# Design review: a helical minibinder against a clostridial endosialidase

The binder covered a surface of the clostridial endosialidase made of beta strands and neighboring loops, where hydrophobic side chains and exposed backbone lay among acidic residues and lysines. All structures were computed, as was each judgment of whether an edit raised, lowered or preserved binding; nothing was measured.

Target sequence: MPVVSELIRIEDDGTISFGNYELATKSKLQDFEYKGDLYKVKTFHEITKLERNGMFVYESVPGTAVNHFAVDDSEVTFAVEGNQDAQITVQLEDDREYEVFIDGIAVGGMTTNVSGKLVLSVELNEGVRTEIRIAGR

Starting binder: QLSEAEEYALSQYILNEMINNFDKLSVEAVEKIVKYYLKQTDSEKIKRHYRSFFKMFKTFKKHGDDD

The two are predicted to dock like this:
């Protein structure tokens, strides 16, 4: 829920948390090692972006804080906080059906194309944790 | 008439169709699509989703992913 002052960290449960939408100017951290990959984060009030090995993973406009970001074979899950409505884009598998849950409520499904990207438009309020689950079918 | 939940699901479908066609869509084309869908709803929440997307789309189309 709180912003990630060190920009990215590994949580006790083995997931990662990243992003600080409170920053007035862009901050970047690269070459963060996690599970054999190198991560880069770019974050401030206008954007939060995460890359893995130079490839897109997550982006929000405007900036967000993401907690307990987890990816496995079938789903992506995370909690997100921000101080205004956000467009969140997540890298998924290409040409795959997904169902989206916001705070445990199914809000619809979609199928990714060859890019594998999915955008979610979410309402965010500072101090309020929003839980996102994107589940492969 | 659609419920708000159904309108949200429709908005997500439309936004994702536009992202899936990013390279083929001009800002002008997206503006026309967004204006059409803004007229299809009385929900300010749904309108905010379309407007927020258009703002992001304009930014990325004009500048790309600048560091």
């Amino acid at each position: 829920m709180p912003v990630v002052s060190e920009l990215i960290r590994i949580e006790d449960d083995g997931t990662i948390s990243f992003g600080n939408y409170e920053l007035a100017t862009k901050s970047k951290l690269q070459d963060f090692e996690y599970k054999g990959d190198l991560y880069k984060v770019k974050t401030f009030h206008e954007i939060t972006k995460l890359e893995r090995n130079g490839m897109f993973v997550y982006e929000s406009v405007p900036g967000t804080a993401v907690n307990h970001f987890a990816v496995d074979d079938s789903e992506v899950t995370f909690a997100v906080e921000g101080n205004q409505d956000a467009q969140i884009t997540v890298q998924l598998e290409d040409d795959r059906e997904y169902e989206v849950f916001i705070d445990g409520i199914a809000v619809g499904g979609m199928t990714t194309n060859v890019s594998g990207k999915l955008v979610l438009s979410v309402e965010l309020n500072e101090g309020v944790r929003t839980e996102i689950r994107i589940a492969g079918r | 008439q659609l419920s708000e939940a159904e309108e949200y699901a429709l908005s997500q479908y439309i936004l994702n169709e536009m992202i899936n066609n990013f390279d083929k869509l001009s800002v002008e084309a997206v503006e026309k699509i967004v204006k059409y869908y803004l007229k299809q709803t009385d929900s300010e929440k749904i309108k905010r989703h379309y407007r927020s997307f258009f703002k992001m789309f304009k930014t990325f189309k004009k500048h790309g992913d600048d560091d």

The binder's first helix lay along the target strand carrying Val119 and Ser121, its third helix crossed target Gln87 and Val61, and its acidic tail reached a group of target lysines. Each candidate was made from and compared with the best design so far, called the parent.

## 1. p.Leu15Ala and p.Asp65Tyr

The predicted effect of p.Leu15Ala with p.Asp65Tyr on binding was unfavorable. In the binder's tail, Asp65 had formed salt bridges with target Lys42 and Lys49, despite lying near target Glu51 and Glu59; the tyrosine rested against target Lys117 instead. Binder Leu15, in the first helix, had only grazed the surface, so lost charge pairing seemed the likelier cause.

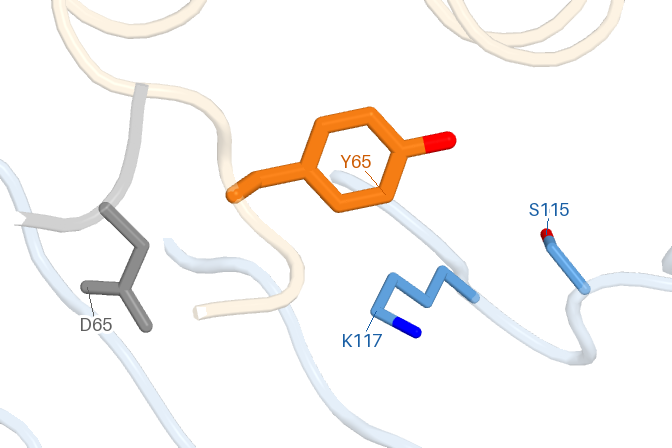
The p.Asp65Tyr edit near target Ser115 and Lys117, with the old binder laid onto the new pose, the old side chain gray, the new one orange and target residues blue. In every panel, a dashed line is a polar contact in that particular model; the description keeps to bonds found in a majority of the models.

## 2. p.Tyr8Leu

With p.Tyr8Leu, the modelled binder appeared to bind much less tightly. Tyr8, in its first helix, had lain against target Ile102 and Val107 and hydrogen-bonded to the backbone of target Ser121. Leucine kept only the Val107 contact, suggesting that this site needed the ring's reach, its hydroxyl or both.

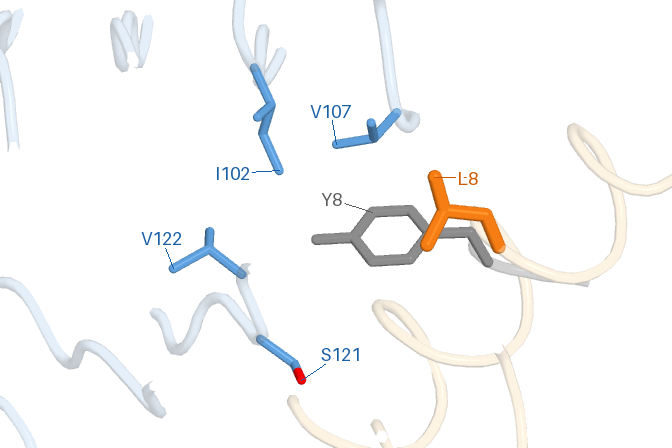
The p.Tyr8Leu edit with target Ile102, Val107, Ser121 and Val122.

## 3. p.Arg48His and p.Met56Ile

Following p.Arg48His and p.Met56Ile, predicted binding was sharply reduced. In the parent's third helix, Arg48 had formed salt bridges with target Asp85 and Glu123, while Met56 covered target Val61 and Gln87. This candidate could not be placed reliably on the target, leaving no new contacts to explain the result.

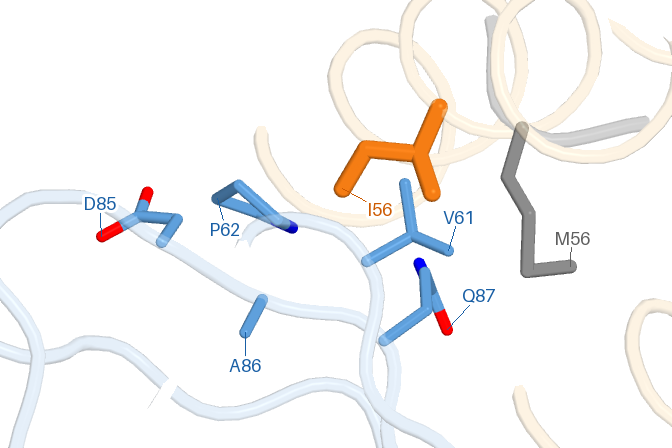
The p.Met56Ile edit with target Val61, Asp85 and Gln87.

## 4. p.Asp67Glu

The verdict on the p.Asp67Glu variant: it was predicted to bind worse. The binder's terminal Asp67 had paired with target Lys40 and Lys42, and its backbone had hydrogen-bonded to target Lys26. Glutamate only brushed Lys42, and binder Asp65 lost its salt bridges too. Since the charge was unchanged, the extra length probably unsettled the tail.

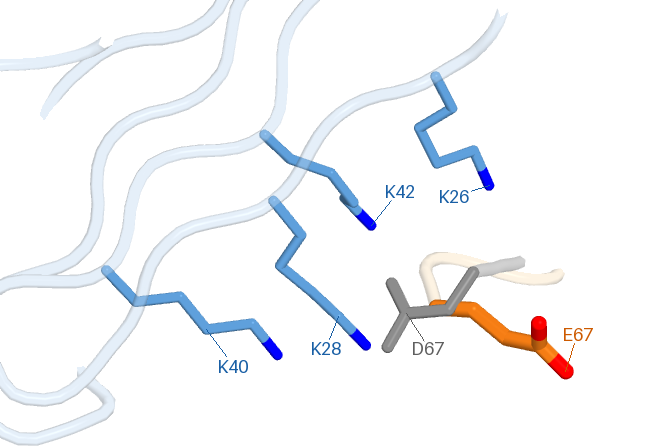
The p.Asp67Glu edit with target Lys26, Lys28, Lys40 and Lys42.

## 5. p.Ala9Ser and p.Thr59Tyr

For p.Ala9Ser with p.Thr59Tyr, the computed effect on binding was favorable. In the binder's first helix, Ser9 hydrogen-bonded to the backbone of target Val107, a residue alanine had scarcely reached. In its third helix, Tyr59 met target Ile47, whereas threonine had held no steady contact. Either addition could have outweighed the hydrogen bonds lost elsewhere, and both edits were carried forward.

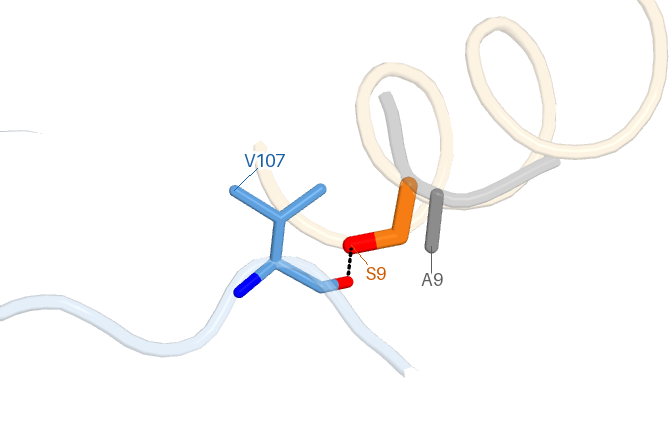
The p.Ala9Ser edit with target Val107.

## 6. p.Gln12Phe and p.Asp66Phe

With p.Gln12Phe and p.Asp66Phe, the binder was predicted to hold the target far less tightly. Gln12, in its first helix, had hydrogen-bonded to the backbone of target Ser121. Phenylalanine exchanged that bond for broad contact, including target Val100, Met110, Leu118 and Leu120. In the binder's tail, Phe66 kept the backbone bond to target Lys42 and reached target Ile47. Losing the glutamine was a plausible cause, though neither edit was isolated.

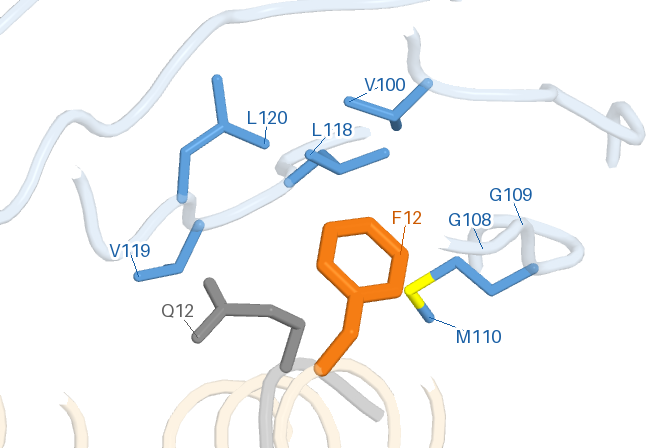
The p.Gln12Phe edit with target Val100, Met110, Leu118 and Leu120.

## 7. p.Lys45Val

Following p.Lys45Val, predicted binding was essentially unaltered, and the parent stayed. Lys45, in the binder's third helix, had leaned against target Glu123 without a salt bridge, and valine did likewise. The positive charge apparently contributed little.

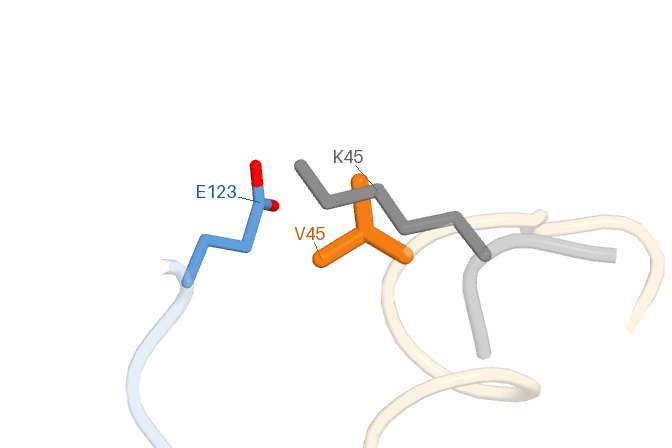
The p.Lys45Val edit with target Glu123.

## 8. p.Ile19Tyr

As for the p.Ile19Tyr variant, it was expected to bind better. Ile19, in the binder's first helix, had touched only target Val119; tyrosine kept that contact and extended to target Thr89 and Lys117. The ring probably covered these strand residues more fully than a branched side chain could. This candidate became the parent.

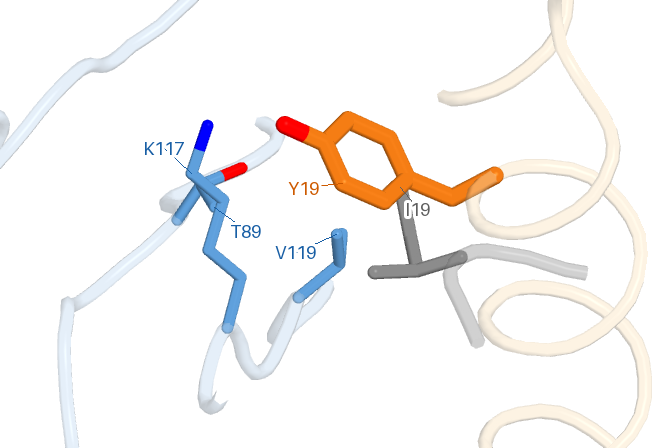
The p.Ile19Tyr edit with target Thr89, Lys117 and Val119.

## 9. p.Arg48Ala and p.Phe53Ser

The predicted effect of p.Arg48Ala with p.Phe53Ser was strongly unfavorable. Both shortened side chains on the binder's third helix. Alanine gave up the salt bridge to target Asp85 and contact with target Glu123, while serine hardly reached target Gln87, where phenylalanine had rested. Binder Tyr19 also left target Thr89 and Lys117, so the damage may have spread across the interface.

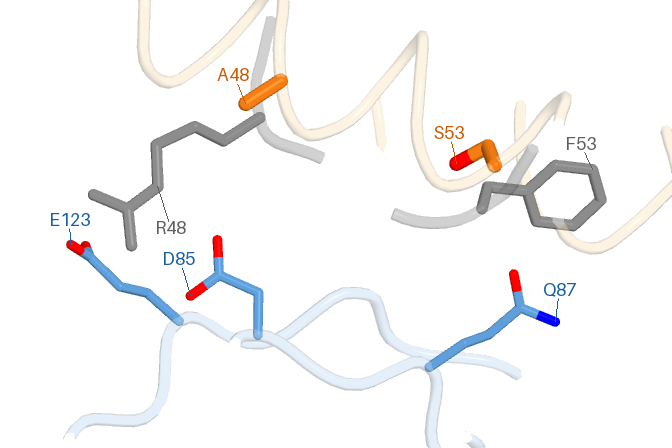
The p.Arg48Ala and p.Phe53Ser edits with target Asp85, Gln87 and Glu123.

## 10. p.Asn16Tyr and p.Met56Ser

With p.Asn16Tyr and p.Met56Ser, the modelled binder appeared to bind less tightly. Asn16, in its first helix, had hydrogen-bonded to the backbone of target Val119. Tyrosine bonded to that of target Lys117 instead and reached target Met110 and Leu118, while binder Tyr19 lost target Thr89 and Lys117. Binder Ser56 retained methionine's partners. Crowding between the tyrosines or reduced bulk at position 56 could have been responsible.

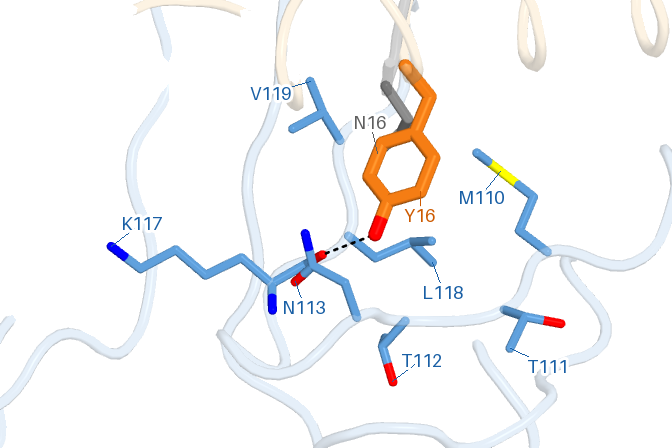
The p.Asn16Tyr edit with target Met110, Lys117, Leu118 and Val119.

## 11. p.Leu15Ala

Following p.Leu15Ala alone, computed binding was about the same, and the edit was not kept. Binder Leu15 had only skimmed target Gln87 and Ser121, and alanine made no lasting contact. Although the parent differed, this pointed toward p.Asp65Tyr as the costly edit in the first candidate.

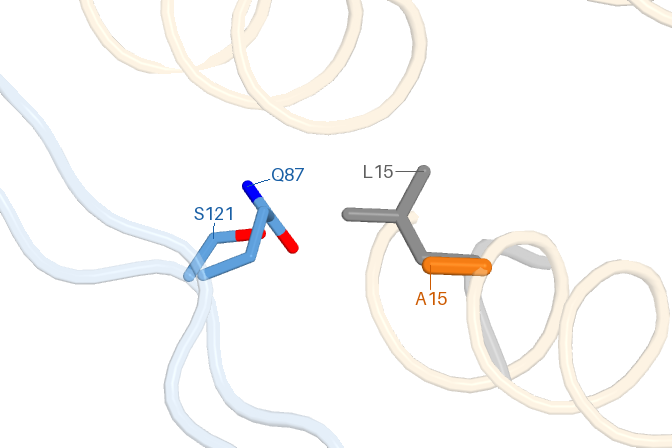
The p.Leu15Ala edit with target Gln87 and Ser121.

## 12. p.Lys45Leu

The verdict on the p.Lys45Leu variant: it was predicted to bind about as well as the parent, which was retained. Leucine sat against target Glu123 as lysine had, and binder Arg48 gained a salt bridge to that glutamate without evident benefit. Like valine, leucine suggested a tolerant position.

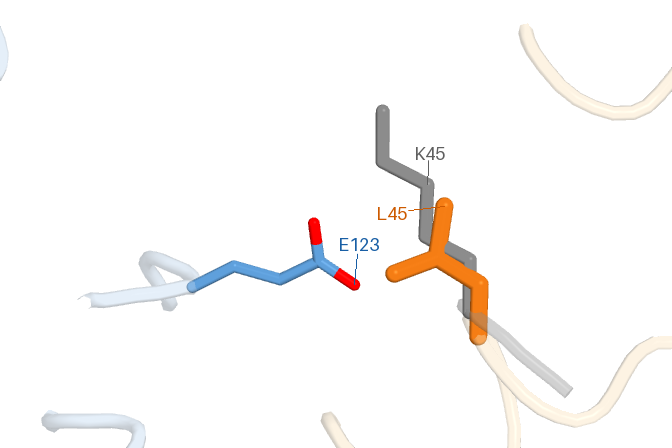
The p.Lys45Leu edit with target Glu123.

## 13. p.Ser9Leu and p.Phe60Leu

For p.Ser9Leu with p.Phe60Leu, the predicted effect on binding was favorable. Binder Ser9 had by then only grazed target Val107 and Gly108, whereas leucine settled against both. Nearby, binder Tyr13 gained contact with target Met110 and a hydrogen bond to the backbone of target Gly109. In the binder's third helix, Leu60 kept target Val61 but lost phenylalanine's contacts with target Ile47 and Glu59. Closer packing along the first helix may have explained the gain, but the edits were not separated. Both were carried forward.

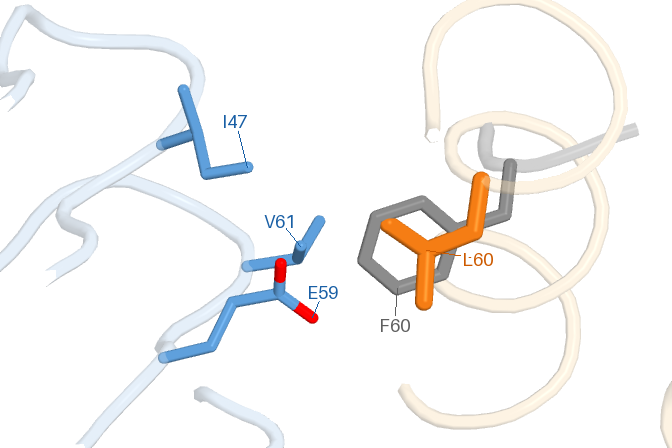
The p.Phe60Leu edit with target Ile47, Glu59 and Val61.

## 14. p.Tyr19Phe

With p.Tyr19Phe, the modelled binder appeared to bind about as tightly. Phenylalanine covered target Thr89, Lys117 and Val119 just as tyrosine had, implying that the ring mattered more than the hydroxyl. The parent kept its tyrosine.

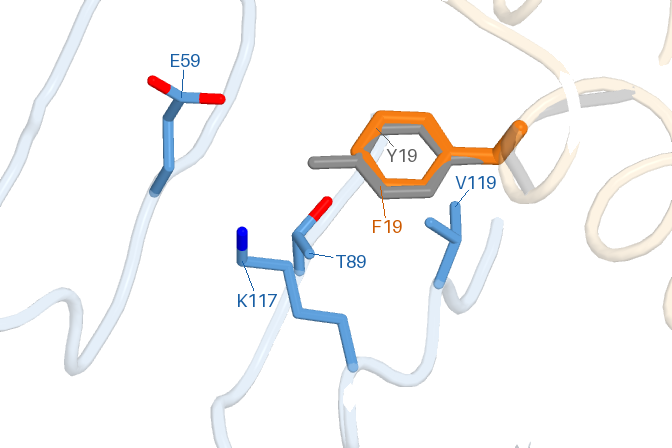
The p.Tyr19Phe edit with target Glu59, Thr89, Lys117 and Val119.

## 15. p.Asn20Asp and p.Lys45Arg

Following p.Asn20Asp and p.Lys45Arg, predicted binding was effectively unaltered. Simple contacts became polar ones: Asp20, in the binder's first helix, hydrogen-bonded to target Asn113, and binder Arg45 formed a salt bridge with target Glu123. These bonds may only have repaid the cost of displacing water. Neither edit was kept.

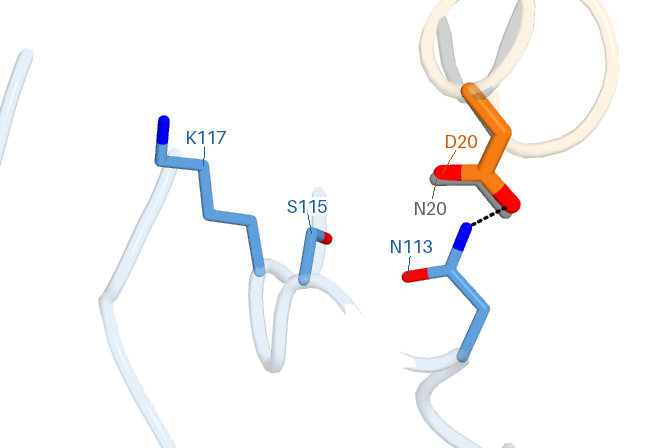
The p.Asn20Asp edit with target Asn113, Ser115 and Lys117.

## 16. p.Tyr19Gln and p.Arg48Tyr

As for the variant with p.Tyr19Gln and p.Arg48Tyr, it was expected to bind far worse. Binder Gln19 kept target Val119 but lost target Thr89 and Lys117. Binder Tyr48 lay against target Asp85 but, being uncharged, could not replace the salt bridge. Both losses probably contributed, and the steep drop echoed the earlier candidates lacking this arginine.

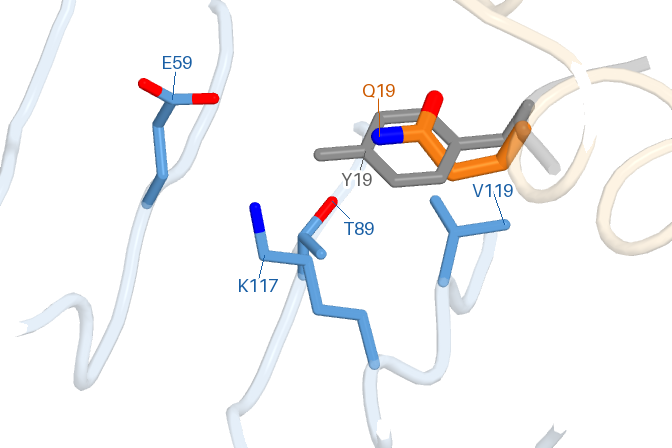
The p.Tyr19Gln edit with target Glu59, Thr89, Lys117 and Val119.

## 17. p.Phe53Ser and p.Leu60His

The computed effect of p.Phe53Ser with p.Leu60His was unfavorable. Binder Ser53 again kept little of the ring's contact with target Gln87, and binder His60 traded hydrophobic contact with target Val61 for a hydrogen bond to target Glu59. Binder Ser52 also lost its hydrogen bond to target Gln87. Thinner packing along the third helix was a likely explanation.

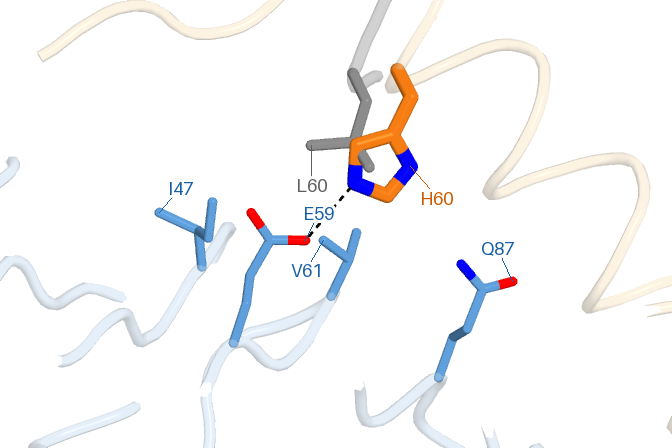
The p.Leu60His edit with target Ile47, Glu59, Val61 and Gln87.

## 18. p.Leu9Ile and p.Leu15Arg

With p.Leu9Ile and p.Leu15Arg, the binder was predicted to bind about as tightly as the parent. Its Ile9 covered target Val107 and Gly108 as leucine had. Binder Arg15 made fuller contact with target Ser121, while binder Gln12 lost its hold there, so gains and losses may have cancelled. Neither edit was kept.

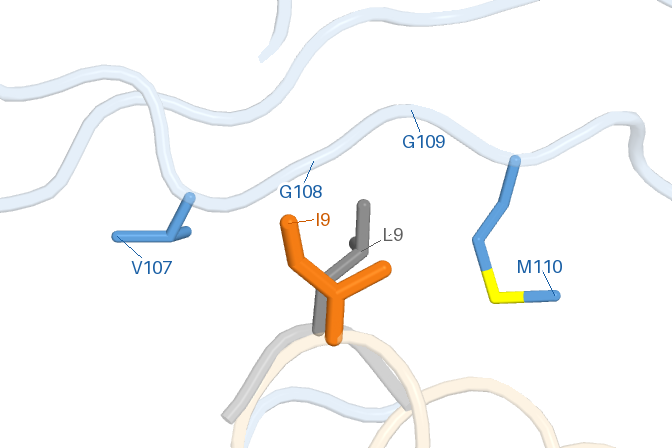
The p.Leu9Ile edit with target Val107, Gly108, Gly109 and Met110.

## The final design

Candidate 13 was the best overall and was predicted to bind far better than the start, with a confidently modelled interface. Its net edits were p.Ala9Leu, p.Ile19Tyr, p.Thr59Tyr and p.Phe60Leu.

Final binder: QLSEAEEYLLSQYILNEMYNNFDKLSVEAVEKIVKYYLKQTDSEKIKRHYRSFFKMFKYLKKHGDDD

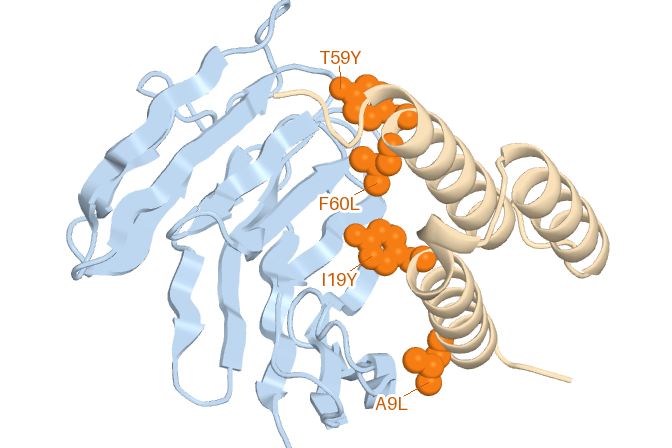
The whole final complex, with the target pale blue, the binder pale orange and side chains that differ from the start as orange spheres.

## What the target wanted from a binder

On the binder's first helix, the predictions most clearly favored tyrosine at position 8, spanning target Ile102, Val107 and the Ser121 backbone, and an aromatic ring at 19, over target Thr89, Lys117 and Val119. Paired edits also supported leucine or isoleucine at binder position 9, and the amides of binder Gln12 and Asn16 against exposed target backbone.

On the third helix, they favored binder Arg48 opposite target Asp85: every candidate without it fared far worse, although each carried another edit. Also on paired evidence, they supported binder Phe53, Met56 and Leu60 across target Gln87 and Val61, and binder Tyr59 beside target Glu46 and Ile47. In the tail, they preferred aspartates facing the target's lysines.

Binder positions 15, 20 and 45 appeared tolerant. The predictions argued against aromatic bulk at binder positions 12 and 16, serine at 53 or 56, and even a lengthening to glutamate at 67. Added contacts alone did not ensure better predicted binding, especially when they displaced an existing hydrogen bond or salt bridge.